The target is a DUF6916 domain-containing protein from Entotheonella.

Target sequence: MARSLTPATFEGHEQETFYLMADETLVACELVEVERIKMPPPKKWGSAGHPLREEPFKIVFRGPLEHLLPQRTYPVRHDGLGELGGIFVVPIDKDEKGYYYEAIFN

Starting minibinder: SRRRLKEAFKEAYKEIVKEEIKKYGIKSLEEYIEFVKKQNPDASPSTIEAQVYYYGPEIFEEIFNQ

In silico complex, binder last:
């Protein structure tokens, strides 16, 4: 069973390396942001019965410029935290340091 | 500021979904969510919908009304 992820899972691990498994390649990314967020007022989008968590949050990873990861779910690993399961990420920014990937947890 | 950063990410997200909608001929928000879920069966629960919902369904209305 996949591990339940909360802001506390990631808080304290900023600037640490998280590995996103792209097919057969581990892509070393840095956790650059963990933010507890407020979701917009509830709307039903065919998700009837989906639980809402008490602590919605987002994280941002930064990965290398030579390997753009398309919007997809990647198995994620961290040396200290172990296997974190599949995390759906979206490449939402780019700068000279790398590509930035956002995951939002509700 | 955090508000300015969120708006920049929202615009980037809109462009990504717009490209996917065009590429795969997606016709509605509901179809988009189901498409992404089928492509991501191992995603952590509700993260796909959270990405959509966080930025608001109105960006999809803009895309489909163009």
């Amino acid at each position: 069973m996949a591990r339940s992820l909360t802001p506390a899972t990631f808080e304290g691990h900023e600037q640490e390396t998280f590995y996103l498994m792209a097919d057969e390649t581990l892509v070393a990314c840095e956790l650059v942001e963990v933010e507890r967020i407020k979701m917009p007022p509830p709307k039903k989008w065919g998700s009837a019965g989906h639980p809402l968590r008490e602590e919605p949050f987002k994280i941002v990873f930064r990965g290398p410029l030579e390997h753009l990861l398309p919007q997809r779910t990647y198995p994620v690993r961290h040396d200290g935290l172990g296997e974190l399961g599949g995390i759906f990420v979206v490449p939402i920014d780019k700068d000279e340091k790398g590509y930035y990937y956002e995951a939002i947890f509700n | 500021s955090r508000r300015r950063l969120k708006e920049a990410f929202k615009e980037a997200y809109k462009e990504i979904v717009k490209e996917e909608i065009k590429k795969y001929g997606i016709k509605s928000l509901e179809e988009y969510i189901e498409f992404v879920k089928k492509q991501n069966p191992d995603a952590s629960p509700s993260t796909i919908e959270a990405q959509v919902y966080y930025y608001g369904p109105e960006i999809f209305e803009e895309i489909f009304n163009q």

Every structure and binding effect described here is a computed prediction, and none has been measured.

The first candidate carries I16L, I33V and Y54F, and is predicted to bind far worse. Originally, the binder's I16 rests against target V90, P91 and I92, I33 grazes W45, and Y54 lies against I37, M39 and I104. The substitutions are conservative, yet no reliable complex emerges, and we cannot tell which is responsible.

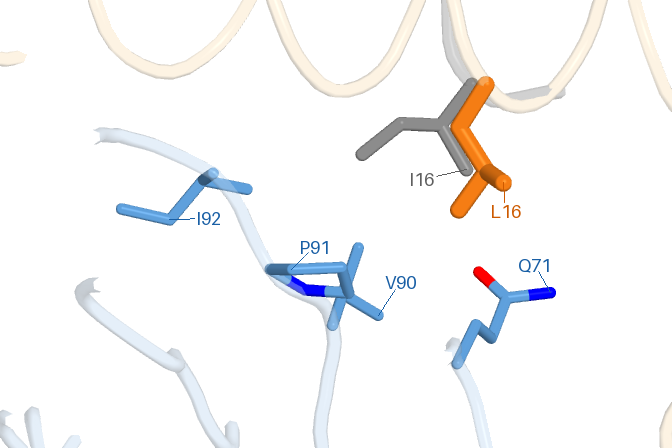
I16L on the earlier pose near target V90, P91 and I92, with the old side chain gray, the new one orange and target residues blue. Dashes in these pictures mark polar contacts in a single prediction; some don't hold up in repeat predictions, and the text doesn't count them.

With Y32N, K37S and Q51R, predicted affinity is much lower, again without a trustworthy pose. Binder K37 only brushes the target, but Y32 hydrogen-bonds to target Q71, and Q51 sits among F88, V90 and I104 while bonding to E102. A charged arginine may suit that largely nonpolar patch poorly.

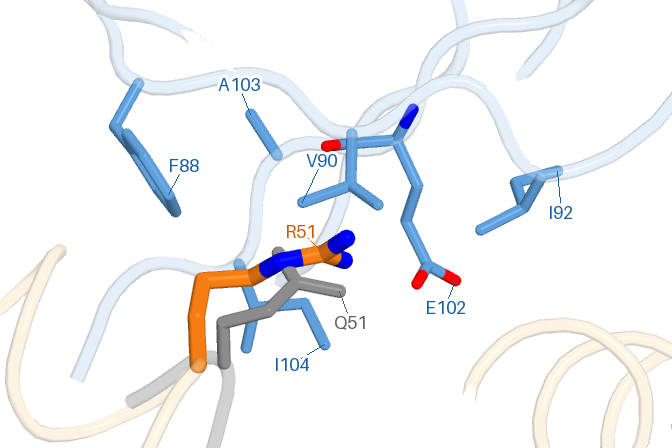
Q51R on the earlier pose near target F88, V90, E102 and I104.

P57Y alone is predicted to be severely damaging. The proline leans on target W45, and with tyrosine the binder finds no dependable placement. Perhaps the larger ring does not fit, or the helix needs proline's backbone constraint.

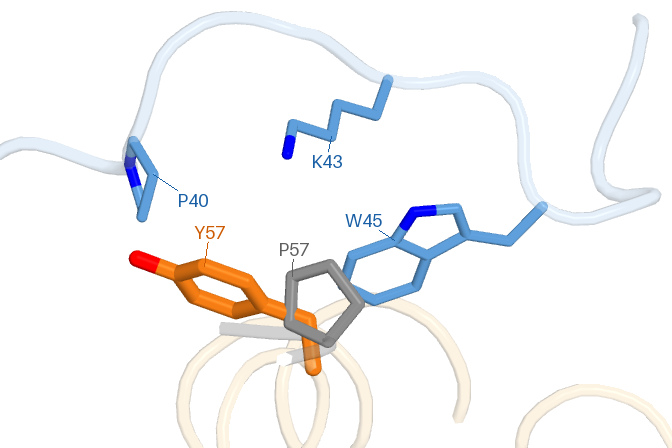
P57Y on the earlier pose near target P40, K43 and W45.

Next come R2E, D42S and A43V, which are expected to reduce affinity sharply. Binder R2 forms a salt bridge with target E35, which glutamate could repel, while D42 and A43 lie by target T73. With no credible new pose, the cause stays uncertain.

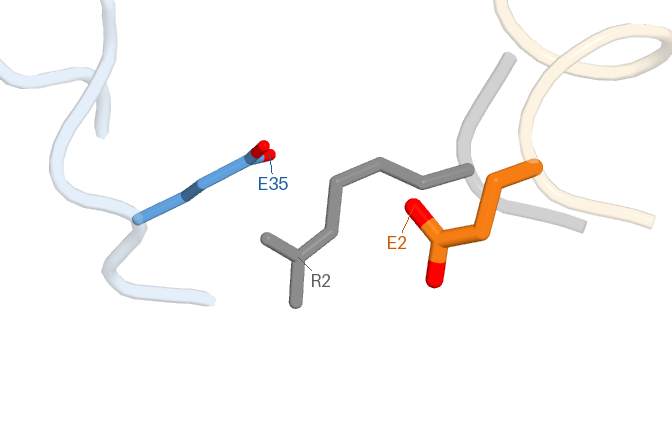
R2E on the earlier pose near target E35.

Combining F9K, A12V and L29M, we find predicted binding greatly improved, and the pose shifts. Alanine 12 reaches only target I92, whereas valine meets P91, I92, D93 and K94, plausibly because its branches cover more of that strand. Binder position 9 gives up I92 and E102, M29 makes no lasting contact, and N40 loses its bonds to target T73. This trio becomes the best design so far.

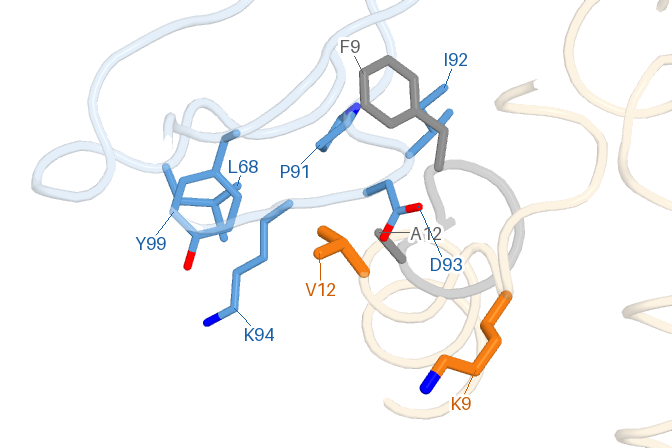
A12V and F9K, with the old binder laid onto the new pose, near target P91 to K94.

On that background, N40H, S46Y and Q51T are predicted to be advantageous. Histidine extends position 40's contact from target F88 to Q71 and R72. Tyrosine 46 trades a backbone hydrogen bond to target N106 for contact with A48 and H50, and the shorter T51 keeps only I104. The added ring surfaces may outweigh the losses, and all three are kept.

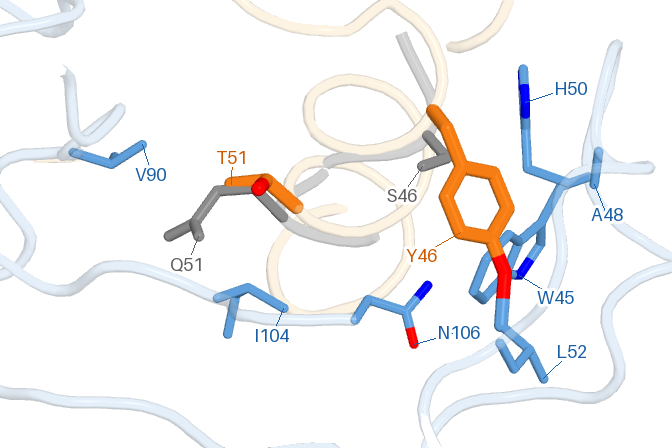
Q51T and S46Y near target A48, H50, I104 and N106.

Y13E, D42V and Y53E are predicted to bind much worse, leaving no convincing pose. Binder D42 is peripheral, but Y13 covers target V90 and I92, and Y53 meets W45. Putting charges against those nonpolar groups is a likely cost.

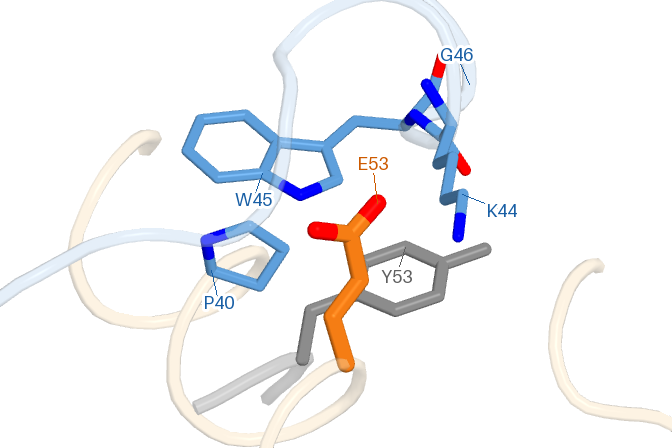
Y53E on the earlier pose near target K44 and W45.

For K9E, E11R and V36L, predicted binding is greatly reduced. In a shifted pose, L36 gains contact with target F88, but E9 approaches the like-charged E102. Binder positions 11 and 12 both lose their backbone hydrogen bonds to target I92, which suggests that this pairing matters.

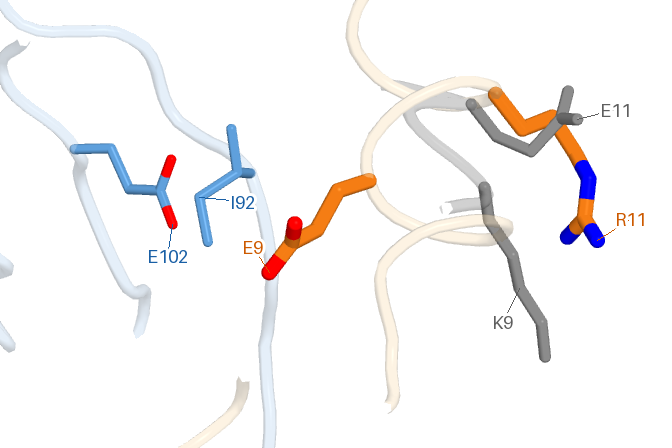
K9E and E11R, with the old binder laid onto the new pose, near target I92 and E102.

Predicted affinity is also lower with E11D, E49L and Y54W. Tryptophan reaches the same target residues as tyrosine: I37, M39 and I104. Meanwhile, leucine 49 drops the hydrogen bonds to target S47, and binder positions 11 and 12 again lose their backbone bonds to I92.

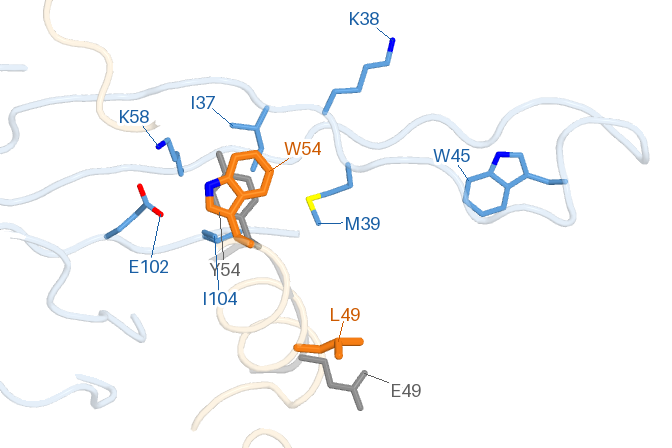
Y54W and E49L near target I37, M39, W45 and I104.

V12I, E49A and Y54E together are expected to reduce affinity. Isoleucine keeps most of valine's contacts but loses target Y99 and the backbone bond to I92, and A49 releases target S47. E54 exchanges nonpolar contacts for a salt bridge with target K58, possibly offset by repulsion from E102.

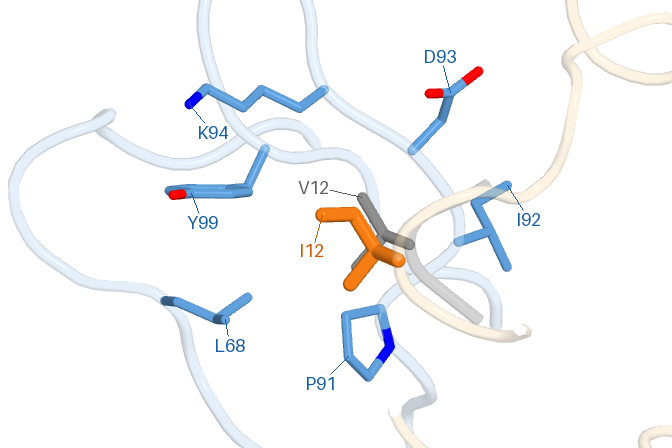
V12I near target P91 to K94 and Y99.

E30D is predicted to be tolerated, with binding essentially unchanged. Neither acid makes lasting contact with the target, and we keep E30.

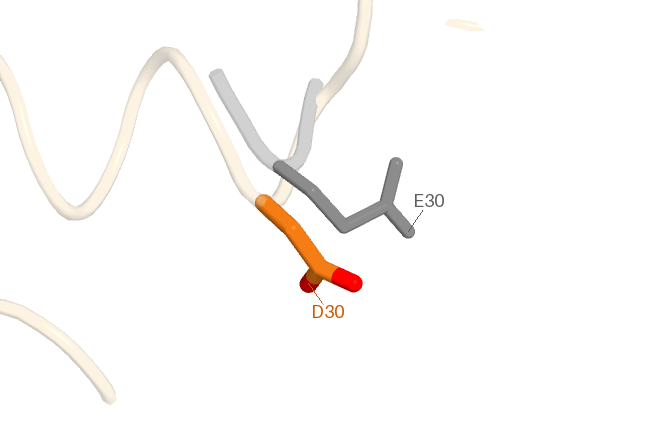
E30D, with no target residue close enough to draw.

The single substitution T47I is expected to enhance affinity. Like threonine, isoleucine contacts target F88, and it also reaches N106. Replacing a hydroxyl with hydrocarbon probably suits the neighboring aromatic ring, even though the binder loses contacts with target S47 and I104 elsewhere. This is now the best design so far.

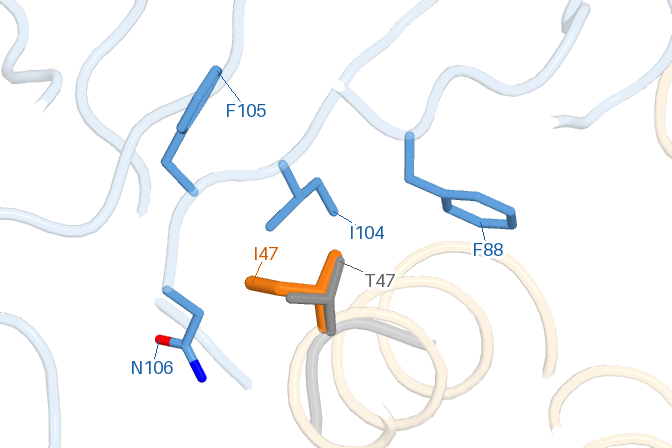
T47I near target F88 and N106.

K9L, H40Q and D42Y are predicted to be strongly damaging. Glutamine 40 retains target R72 and F88 and adds a hydrogen bond to Q71, while Y42 remains peripheral. However, position 9 loses its backbone bond to target D93, and E11 its bond to I92. These changes seem modest for so large an effect.

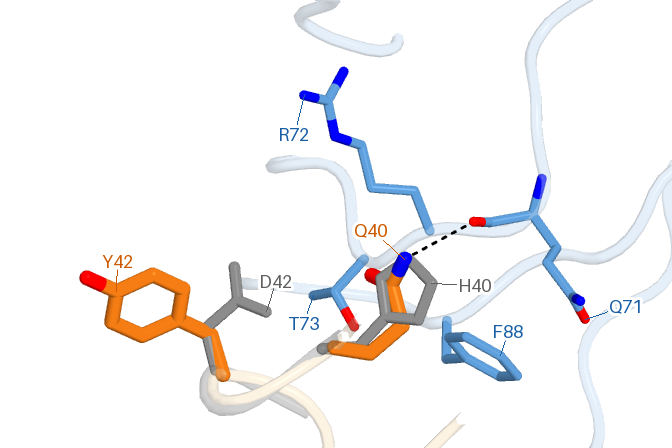
H40Q and D42Y near target Q71, R72, T73 and F88.

With Y13M alone, the binder is predicted to bind far worse. Methionine preserves the contacts with target V90 and I92, backbone bond included. Elsewhere, binder Y32 releases target Q71 and I47 releases N106, but other contacts form, so the contacts do not explain the drop.

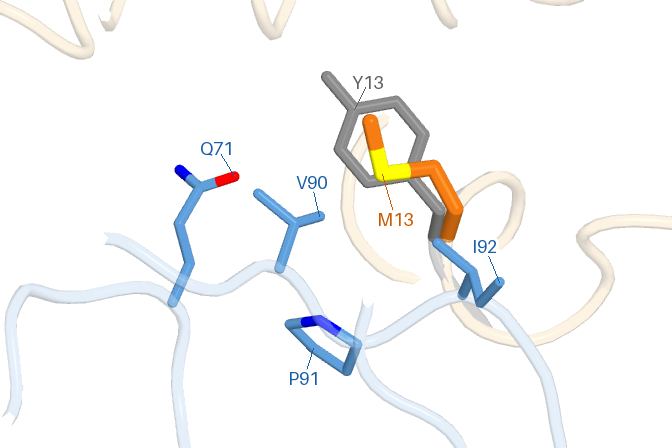
Y13M near target V90, P91 and I92.

K9Q, E11T and E49Q leave predicted binding about unchanged, and are not kept. Position 49 already has little contact. Positions 9 and 11 lose their backbone bonds to target D93 and I92, so those particular bonds appear dispensable here.

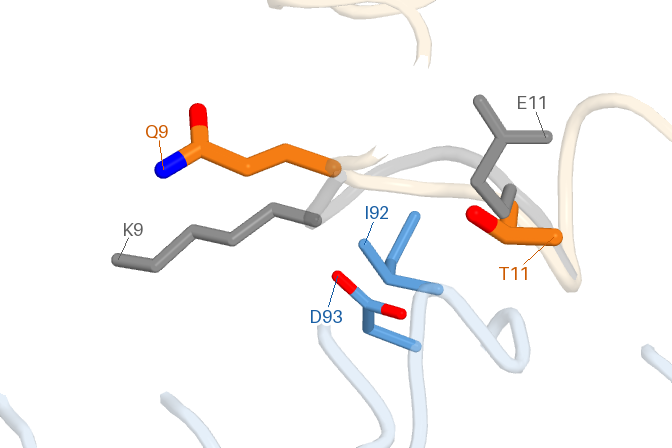
E11T and K9Q near target I92 and D93.

When we introduce R2D, K10G and I47Y, predicted affinity is far lower. Position 2 is out of contact either way, and glycine 10 largely gives up target I92. Tyrosine 47 reaches target R53 and F105 but leaves F88, as does binder H40. Uncovering F88 could be costly, as could glycine's flexibility.

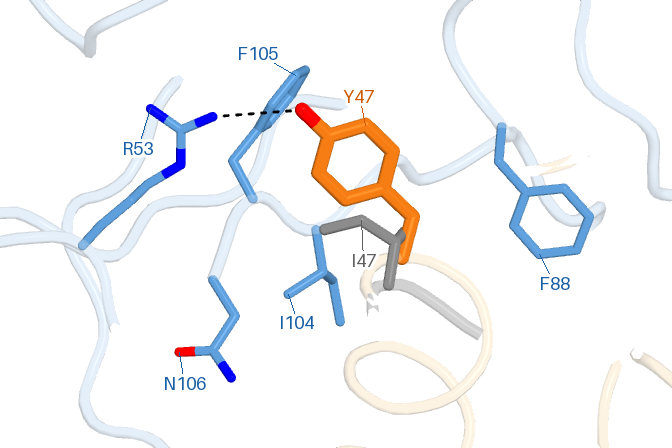
I47Y near target R53, F88 and F105.

With K10Y, Y13L and Y55S, predicted binding is improved. Serine 55 gives up contact with target V90, I92 and I104 and a hydrogen bond to E102. Tyrosine 10 keeps lysine's contact with I92, bonds to E102 and adds a backbone bond to D93, so one tyrosine may be taking over from another. Leucine 13 preserves the contacts with V90 and I92. The three are carried forward together.

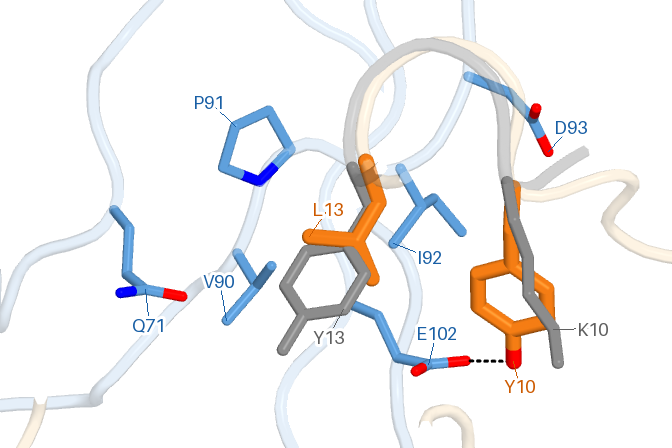
Y13L and K10Y near target V90, I92, D93 and E102.

S1Y is predicted to bind worse. Neither residue has a stable contact with the target, so the interface offers no explanation, and serine stays.

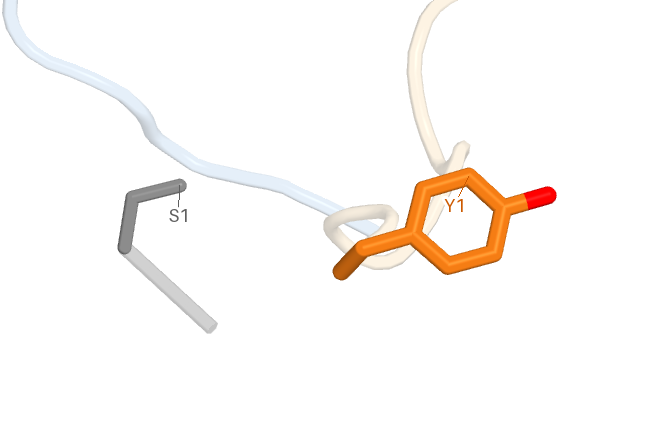
S1Y, with the old binder laid onto the new pose and no target residue close enough to draw.

The best design overall carries F9K, K10Y, A12V, Y13L, L29M, N40H, S46Y, T47I, Q51T and Y55S. It has a confidently modelled interface and is predicted to bind far better than the starting design.

Final sequence: SRRRLKEAKYEVLKEIVKEEIKKYGIKSMEEYIEFVKKQHPDASPYIIEATVYYSGPEIFEEIFNQ

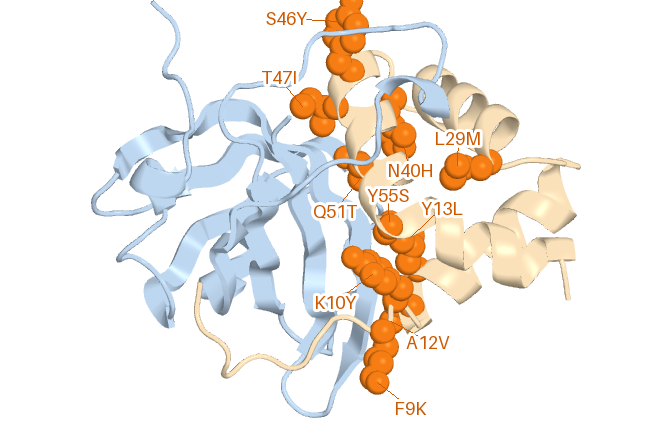
The final complex, with the target pale blue, the binder pale orange and the changed side chains as orange spheres.

What does this target want? The predictions favor a binder whose residues 9 to 13 make backbone hydrogen bonds with target I92 and D93. Along that strand they favor valine at binder position 12, leucine or tyrosine at 13, and a tyrosine that reaches target E102, from position 10 in the final design. Around target F88 they favor compact, largely nonpolar side chains from binder A43, I47, I48 and T51, with H40 alongside. Binder Y53 covers target W45, and Y54 spans I37, M39 and I104. Most of these preferences come from grouped substitutions; only I47 is shown to be a predicted gain by itself.

The predictions argue against Y13M, P57Y and S1Y individually. More tentatively, they disfavor acids near target E102, charges in place of the binder's interface tyrosines, and a large ring at position 47 that leaves target F88.